# Mutating a nanobody against ribosomal protein bS6

The target is small ribosomal subunit protein bS6 from Chloroflexota: MREYELTFIVSPSGEEDQLQATIERVSRLVAGVEGEVTDVQPWGRRRLAYPIRHQRDGYFVTLRLRCRAQATAEIERALGLTEEVLRHLLVRWEAA

The starting nanobody, numbered sequentially along its chain: EVQLVESGGGLVQAGGSLRLSCVASGITISKTLIAWYRQPPGNERDWVATIFRSLLSYADSVKGRFTVSRDNAKNTLYLQMNSLEPEDTATYYCWDGKHNIWGQGTLVTVSS

Predicted starting complex, target first:
Amino acid sequence: MREYELTFIVSPSGEEDQLQATIERVSRLVAGVEGEVTDVQPWGRRRLAYPIRHQRDGYFVTLRLRCRAQATAEIERALGLTEEVLRHLLVRWEAA
Amino acid sequence: EVQLVESGGGLVQAGGSLRLSCVASGITISKTLIAWYRQPPGNERDWVATIFRSLLSYADSVKGRFTVSRDNAKNTLYLQMNSLEPEDTATYYCWDGKHNIWGQGTLVTVSS
Repeated sequence: MREYELTFIVSPSGEEDQLQATIERVSRLVAGVEGEVTDVQPWGRRRLAYPIRHQRDGYFVTLRLRCRAQATAEIERALGLTEEVLRHLLVRWEAA
Repeated sequence: EVQLVESGGGLVQAGGSLRLSCVASGITISKTLIAWYRQPPGNERDWVATIFRSLLSYADSVKGRFTVSRDNAKNTLYLQMNSLEPEDTATYYCWDGKHNIWGQGTLVTVSS
């Protein structure tokens, strides 16, 4: 098991509960590969450096998660198929 | 109709403690992504702490000093603030991440 930081941006144009629903969906994806979400850091609605799929802003969320290194490819693949996720970045987390 | 009402703010000496409350209506707080934010004077809102399901998350600047909890029977979120410092001076808000609804805020002033 290794720790990762997953930052993703949720489209602001969906239903009013889209942020929570998206976090729940991502958490289920992580659980589905026997991983665990250990921290949820919502950063709020922020402007994008450039538009993504015609959105100029989005809800930024960082999750800390723990999973096998082999599971990361499946997590990223599933995030790429999640329409309300405008972008994601998964990096290995290392204590300072 | 979702409403969040914060209370418990006030003036406190550095090193002191305060407990903030956020009373929710129109939602079930135990099933909702709920967070505390704060806005220092002249600055933007900063994330402080999150409770989601049973997962607790804290900003580095408050870790070990602040504790978030909830009372499901009272549908109330709490923020216990210990070892307060002048830089903790801010208006504190609770936020419903499911509906993107903010409370009106409660002012905390920490004097040296």

Every structure and binding outcome here is a computational prediction, not a measurement.

1. Asparagine in place of the binder's Leu33, with arginine in place of Ser57, is predicted to weaken binding greatly. In the starting design, Leu33 in CDR1 rests on the target's helix at Gln20, while Ser57 in CDR2 hydrogen-bonds to target strand residues Asp39 and Val40. The variant has no reliable pose to show which change hurts, and the start remains the incumbent.

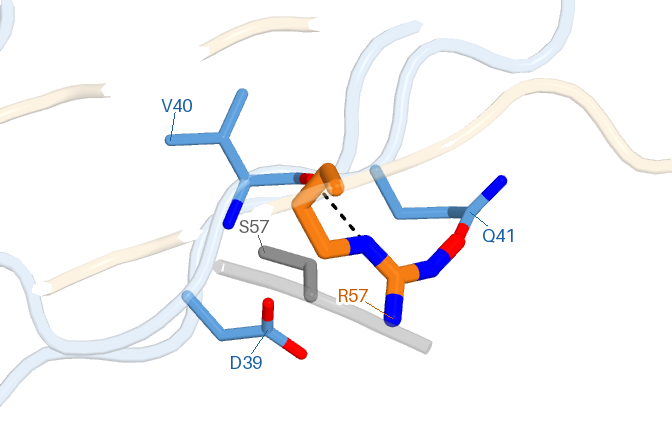
Arginine in place of Ser57 near target Asp39, Val40 and Gln41, with the old side chain gray, the new one orange and target residues blue. Dashes in these pictures mark polar contacts in a single prediction; the text follows the consensus of the predictions, so the two can differ.

2. With methionine in place of Ile34 and arginine in place of Lys98, the expected effect on affinity is beneficial. Lys98 in CDR3 only leans on the target's Asp17, whereas arginine forms a salt bridge with it and also reaches Gln20. Neither residue at 34 makes lasting contact, so arginine is the likelier contributor. Both mutations carry forward.

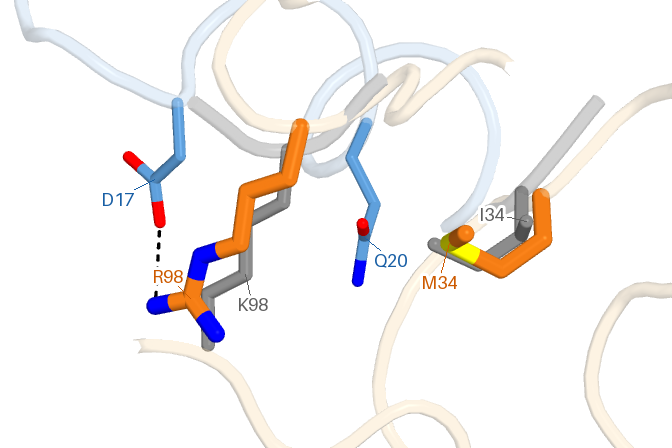
Arginine in place of Lys98 and methionine in place of Ile34, with target Asp17 and Gln20.

3. Next come proline in place of Gly97 and phenylalanine in place of Arg98, and predicted affinity worsens. Proline reaches the target's Pro42, and phenylalanine settles against its Glu16, Leu19 and Tyr59. However, the Asp17 salt bridge goes, as do CDR1's backbone hydrogen bonds to target Gln20. The new packing apparently does not repay those polar losses.

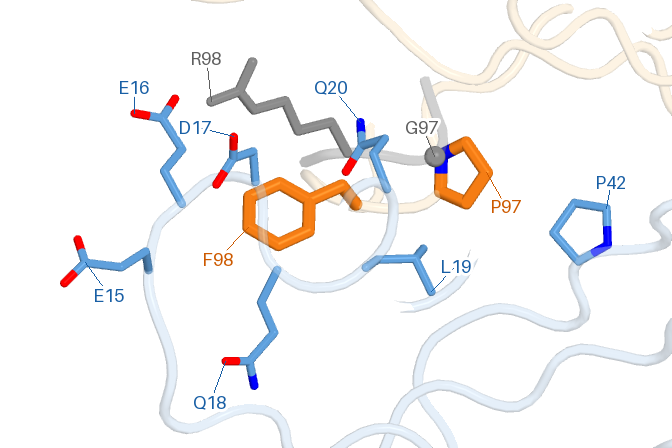
Phenylalanine in place of Arg98 and proline in place of Gly97 near target Glu16, Asp17, Leu19 and Pro42, with the old binder overlaid on the new pose.

4. As for phenylalanine in place of Thr32 and arginine in place of His99, the modelled binder holds on about as well as before. Position 32 only grazes the target either way. Arg99 turns a hydrogen bond to target Glu16 into a salt bridge, while the binder's Arg98 switches its own bridge from target Asp17 to Glu16. This looks like an even trade, and the incumbent stays.

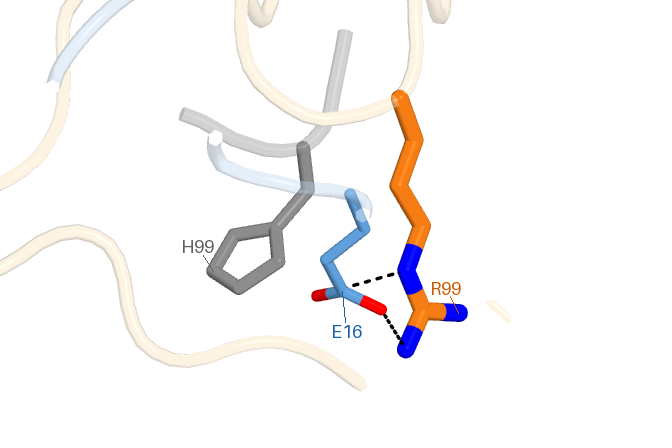
Arginine in place of His99, beside target Glu16.

5. With phenylalanine in place of Leu33 and arginine in place of Ser57, the binder is predicted to fall far short of the incumbent. No credible pose emerges. Both side chains grow where the binder already meets the target, at Gln20 and Val40, so crowding is plausible. Arg57 is shared with trial 1, though never tested alone.

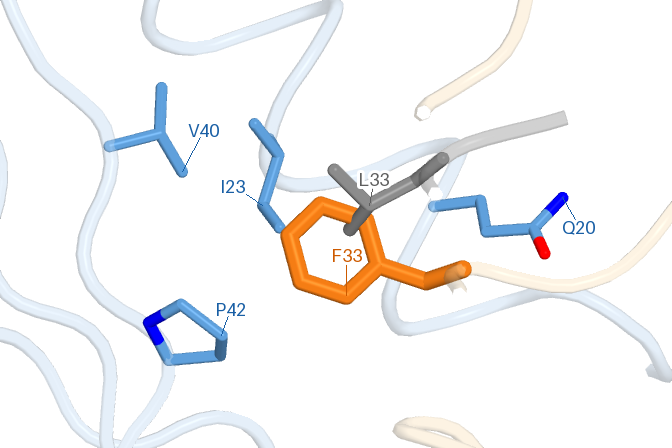
Phenylalanine in place of Leu33, near target Gln20, Ile23, Val40 and Pro42.

6. Serine in place of Thr32, with leucine in place of Phe52, appears to improve predicted binding. Phe52 in CDR2 presses on the target helix at Gln20 and Glu24, whereas leucine only brushes that surface, and position 32 stays peripheral. The contacts do not explain the gain, though a smaller side chain may fit more comfortably. This becomes the incumbent.

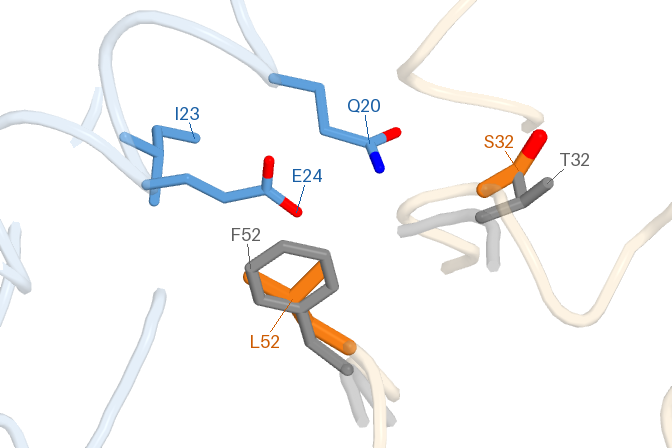
Leucine in place of Phe52 and serine in place of Thr32, with target Gln20, Ile23 and Glu24.

7. Tyrosine in place of both Arg53 and Leu55 weakens modelled binding severely. In the incumbent, Arg53 forms a salt bridge with the target's Glu24 and Leu55 lies against its Thr38. Neutral tyrosine cannot keep that charge pair, and two rings add bulk to CDR2, but without a dependable pose the cause is uncertain.

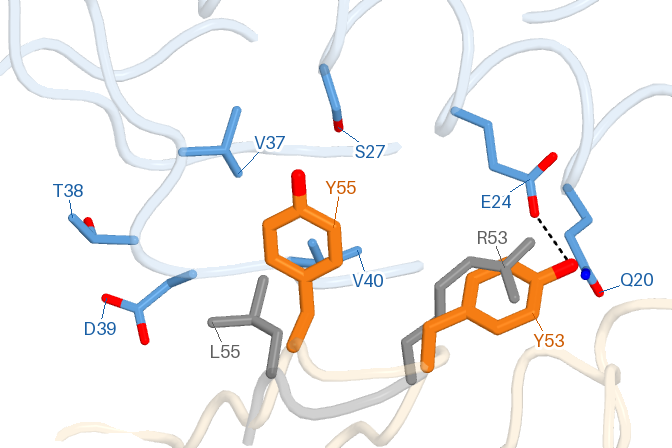
Tyrosines in place of Arg53 and Leu55, near target Glu24, Val37 and Thr38.

8. With lysine in place of Leu55 and valine in place of Gly97, the expected effect on affinity is strongly beneficial. Lysine hydrogen-bonds to the target backbone at Val37 and Thr38, which leucine's side chain cannot do. Valine covers target Pro42, where glycine offers no side chain. The binder's Leu33 and Leu52 also gain contact with target Leu19 and Ile23, respectively. Either mutation could matter, and both carry forward.

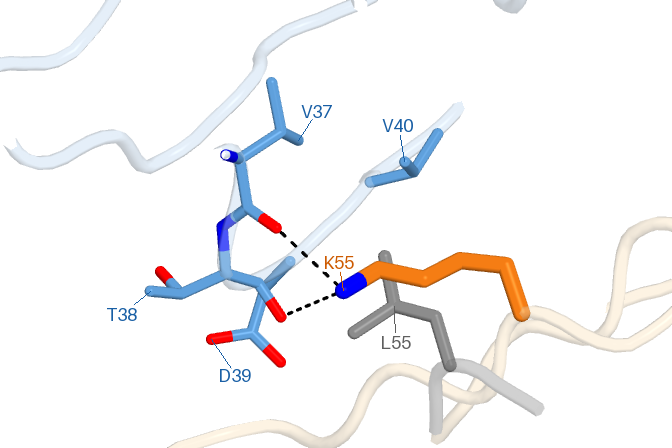
Lysine in place of Leu55, along target Val37 to Val40.

9. Aspartate goes in place of Leu33 and asparagine in place of Tyr58, and predicted affinity drops sharply. The incumbent's Leu33 nestles among target Leu19, Gln20 and Pro42, while Tyr58's backbone bonds to target Asp39. A charge in that largely nonpolar patch is probably costly, although no trustworthy pose is available to check.

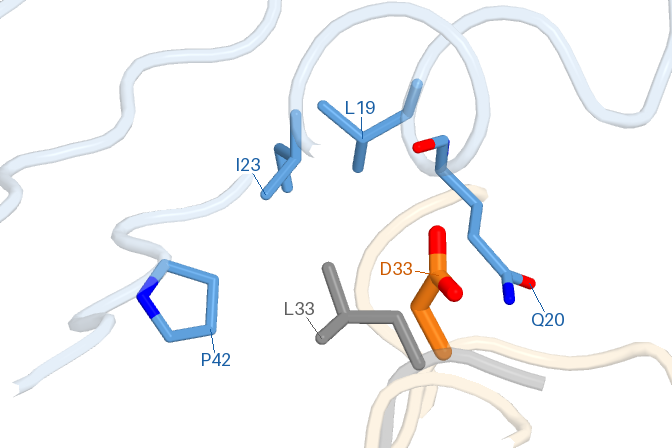
Aspartate in place of Leu33, near target Leu19, Gln20, Ile23 and Pro42.

10. As for tyrosine in place of Arg53 and histidine in place of Ser57, the binder ends up binding much worse in the prediction. Tyrosine touches the target helix but gives up the Glu24 salt bridge, and histidine loses serine's bond to the target's Val40 backbone. The binder's Lys55 turns to Glu24, abandoning the strand, and Tyr58 releases target Asp39. CDR2's hydrogen bonds seem to depend on one another.

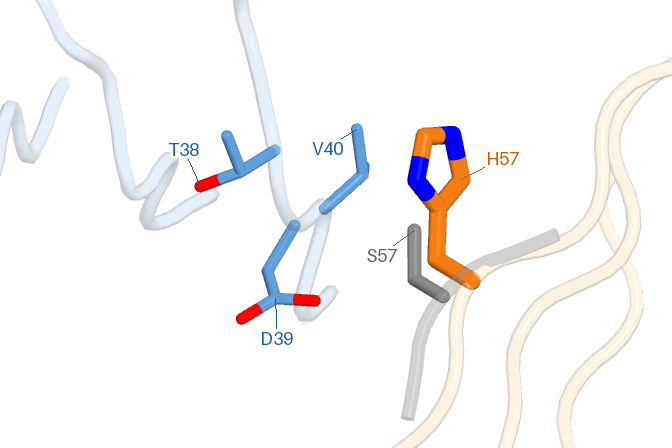
Histidine in place of Ser57, beside target Thr38, Asp39 and Val40.

11. Given glutamine in place of Arg53 and phenylalanine in place of Leu56, the binder is expected to underperform the incumbent. Uncharged glutamine only skims target Glu24, and position 56 goes from slight contact with target Thr38 to nothing stable. The lost salt bridge is the simplest explanation.

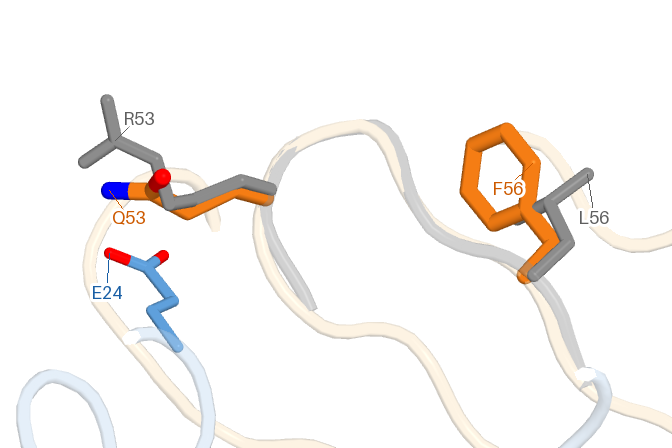
Glutamine in place of Arg53 and phenylalanine in place of Leu56, with target Glu24.

12. Histidine in place of Ser57, with glycine in place of Trp95, appears to impair predicted binding badly. No convincing pose is found. Glycine removes the broad CDR3 ring that covers target Trp43 and Gly44, and histidine replaces a small hydrogen-bonding group at target Val40. Either could be responsible.

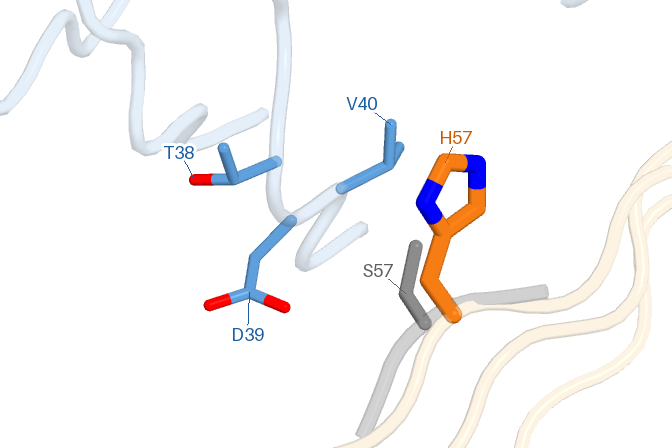
Histidine in place of Ser57, near target Thr38, Asp39 and Val40.

13. Glutamine in place of Leu56, with asparagine in place of Tyr58, greatly weakens computed binding. Gln56 makes no lasting contact, position 58 loses its backbone bond to target Asp39, and Lys55 loses its bond to target Thr38. Asparagine has the same backbone atoms as tyrosine, so the mutations may act indirectly, by shifting CDR2.

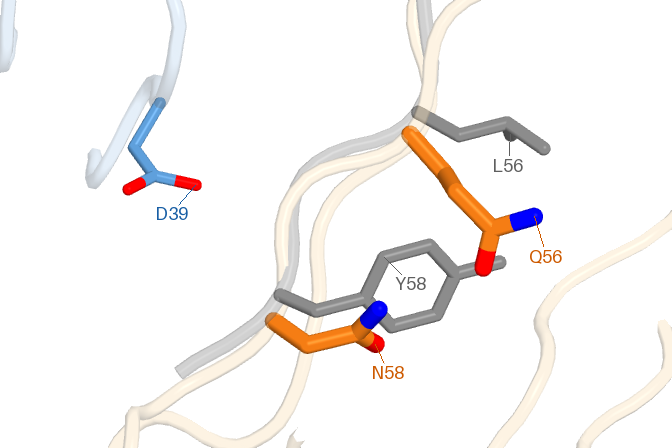
Asparagine in place of Tyr58 and glutamine in place of Leu56, with target Asp39.

14. With isoleucine in place of Thr50 and asparagine in place of Tyr58, the expected effect on affinity is strongly detrimental. Thr50 in CDR2 bonds to the target's Val40 backbone and touches Pro42, and isoleucine lacks its hydroxyl. There is no reliable pose, however, and Asn58 accompanies large losses in trials 9 and 13 too, so isoleucine's share is unclear.

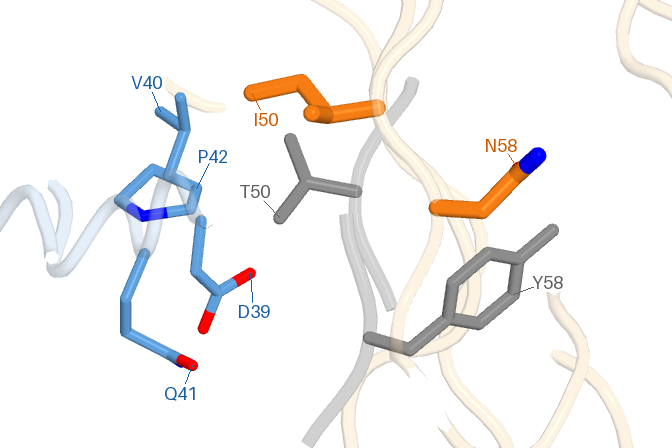
Isoleucine in place of Thr50 and asparagine in place of Tyr58, along target Asp39 to Pro42.

15. Leucine goes in place of Lys31 and threonine in place of Ser32, and predicted affinity is maintained. Both original residues only graze target Gln20. Leu31 adds a backbone hydrogen bond to it, with no evident benefit. These CDR1 side chains seem to matter little, and the incumbent stays.

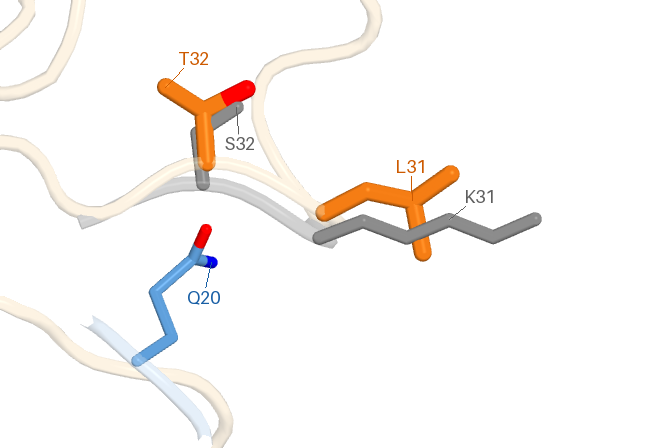
Leucine in place of Lys31 and threonine in place of Ser32, beside target Gln20.

16. As for valine in place of Ser57 and methionine in place of Arg98, the modelled binder ends up binding far worse. In the incumbent, Ser57 bonds to target Val40, and Arg98 to target Tyr59 and the backbone of loop residue Glu16. Neither replacement has a side chain that donates hydrogen bonds, a plausible cause, though the variant's pose is too uncertain to tell.

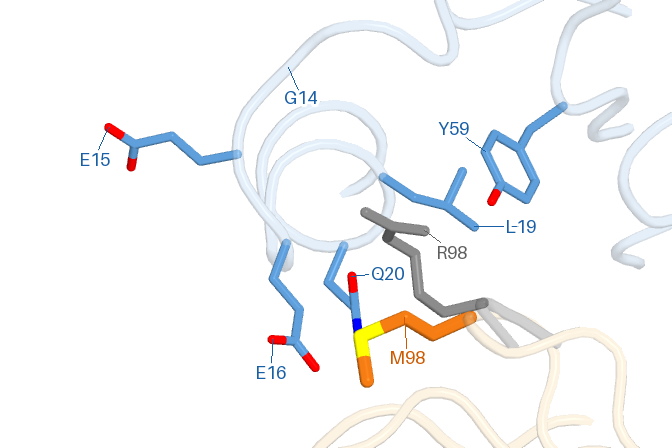
Methionine in place of Arg98 near target Glu16, Leu19 and Tyr59, with the variant overlaid on the earlier design's pose.

17. With phenylalanine in place of Leu52 and threonine in place of Val97, the binder is predicted to trail the incumbent by a wide margin. Phenylalanine adds contact with target Glu24, and threonine still touches target Pro42. Yet Arg98 loses its bonds to target Tyr59, and Leu33 leaves target Leu19. The bigger ring may nudge the binder out of position, echoing trial 6, or threonine's hydroxyl may suit Pro42 poorly.

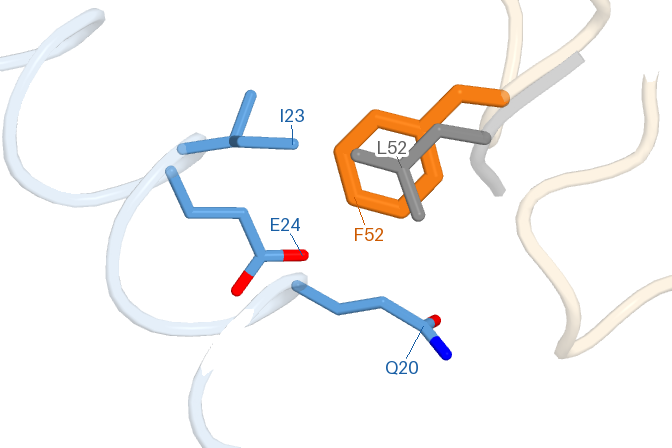
Phenylalanine in place of Leu52, near target Gln20, Ile23 and Glu24.

18. Tyrosine in place of Thr50, with phenylalanine in place of Trp95, appears to impair computed binding heavily. No credible pose results. Tyrosine is probably too long to reproduce threonine's bond to target Val40, and phenylalanine offers less surface for target Trp43 and Gly44.

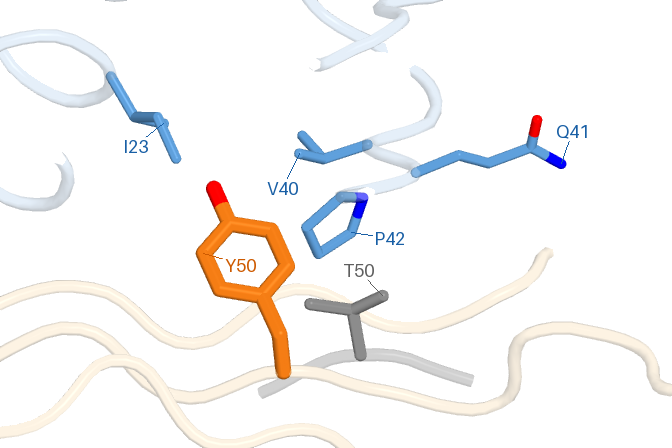
Tyrosine in place of Thr50, near target Ile23, Val40, Gln41 and Pro42.

19. Lysine in place of Arg53, with glycine in place of Val97, is predicted to weaken binding greatly. Lysine keeps the salt bridge to target Glu24, but glycine gives up the contact with target Pro42. The binder also loses contacts with target Ile23, Asp39 and Trp43. Since the charge pair survives, the missing valine is the likelier cause.

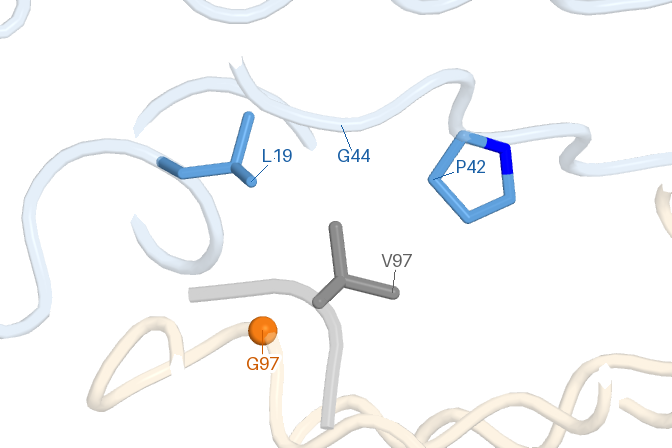
Glycine in place of Val97, near target Leu19, Pro42 and Gly44.

The best design comes from trial 8 and is predicted to bind far better than the start, with a confidently modelled interface. It carries Ser32, Met34, Leu52, Lys55, Val97 and Arg98: EVQLVESGGGLVQAGGSLRLSCVASGITISKSLMAWYRQPPGNERDWVATILRSKLSYADSVKGRFTVSRDNAKNTLYLQMNSLEPEDTATYYCWDVRHNIWGQGTLVTVSS

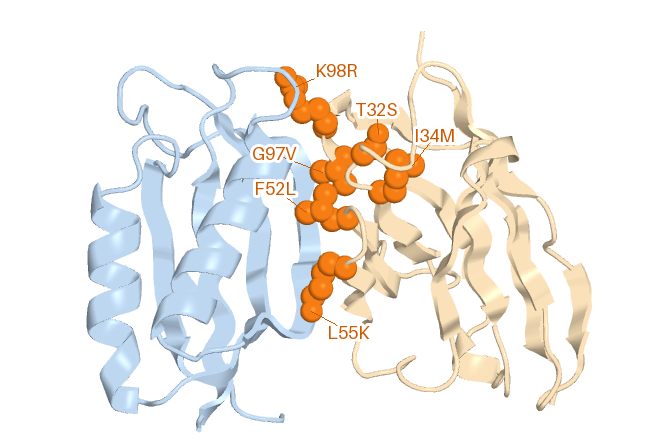
The final complex, with the target pale blue, the binder pale orange and side chains that differ from the start as orange spheres.

Mutations always come in pairs here, so each preference is an inference. Along the target strand from Val37 to Val40, the predictions favor hydrogen bonding: lysine at binder position 55, small hydroxyl side chains at 50 and 57, and Tyr58 left intact. Around the target's Leu19, Ile23 and Pro42 to Gly44, they favor well-fitted nonpolar side chains, namely the binder's Leu33, Leu52, Val97 and Trp95.

At the edges, they favor arginine at binder position 53 for target Glu24, and at 98 for target Glu16 and Tyr59. The framework contributes too, though untested: Tyr37 and Trp47 meet the target strand, and Asp60 and Lys63 pair with target Arg64 and Asp39, respectively. Binder positions 31 and 32 look tolerant. The predictions disfavor extra bulk at 50, 52 or 57, polar residues at 33, losing the positive charge at 53 or 98, and shrinking 95 or 97.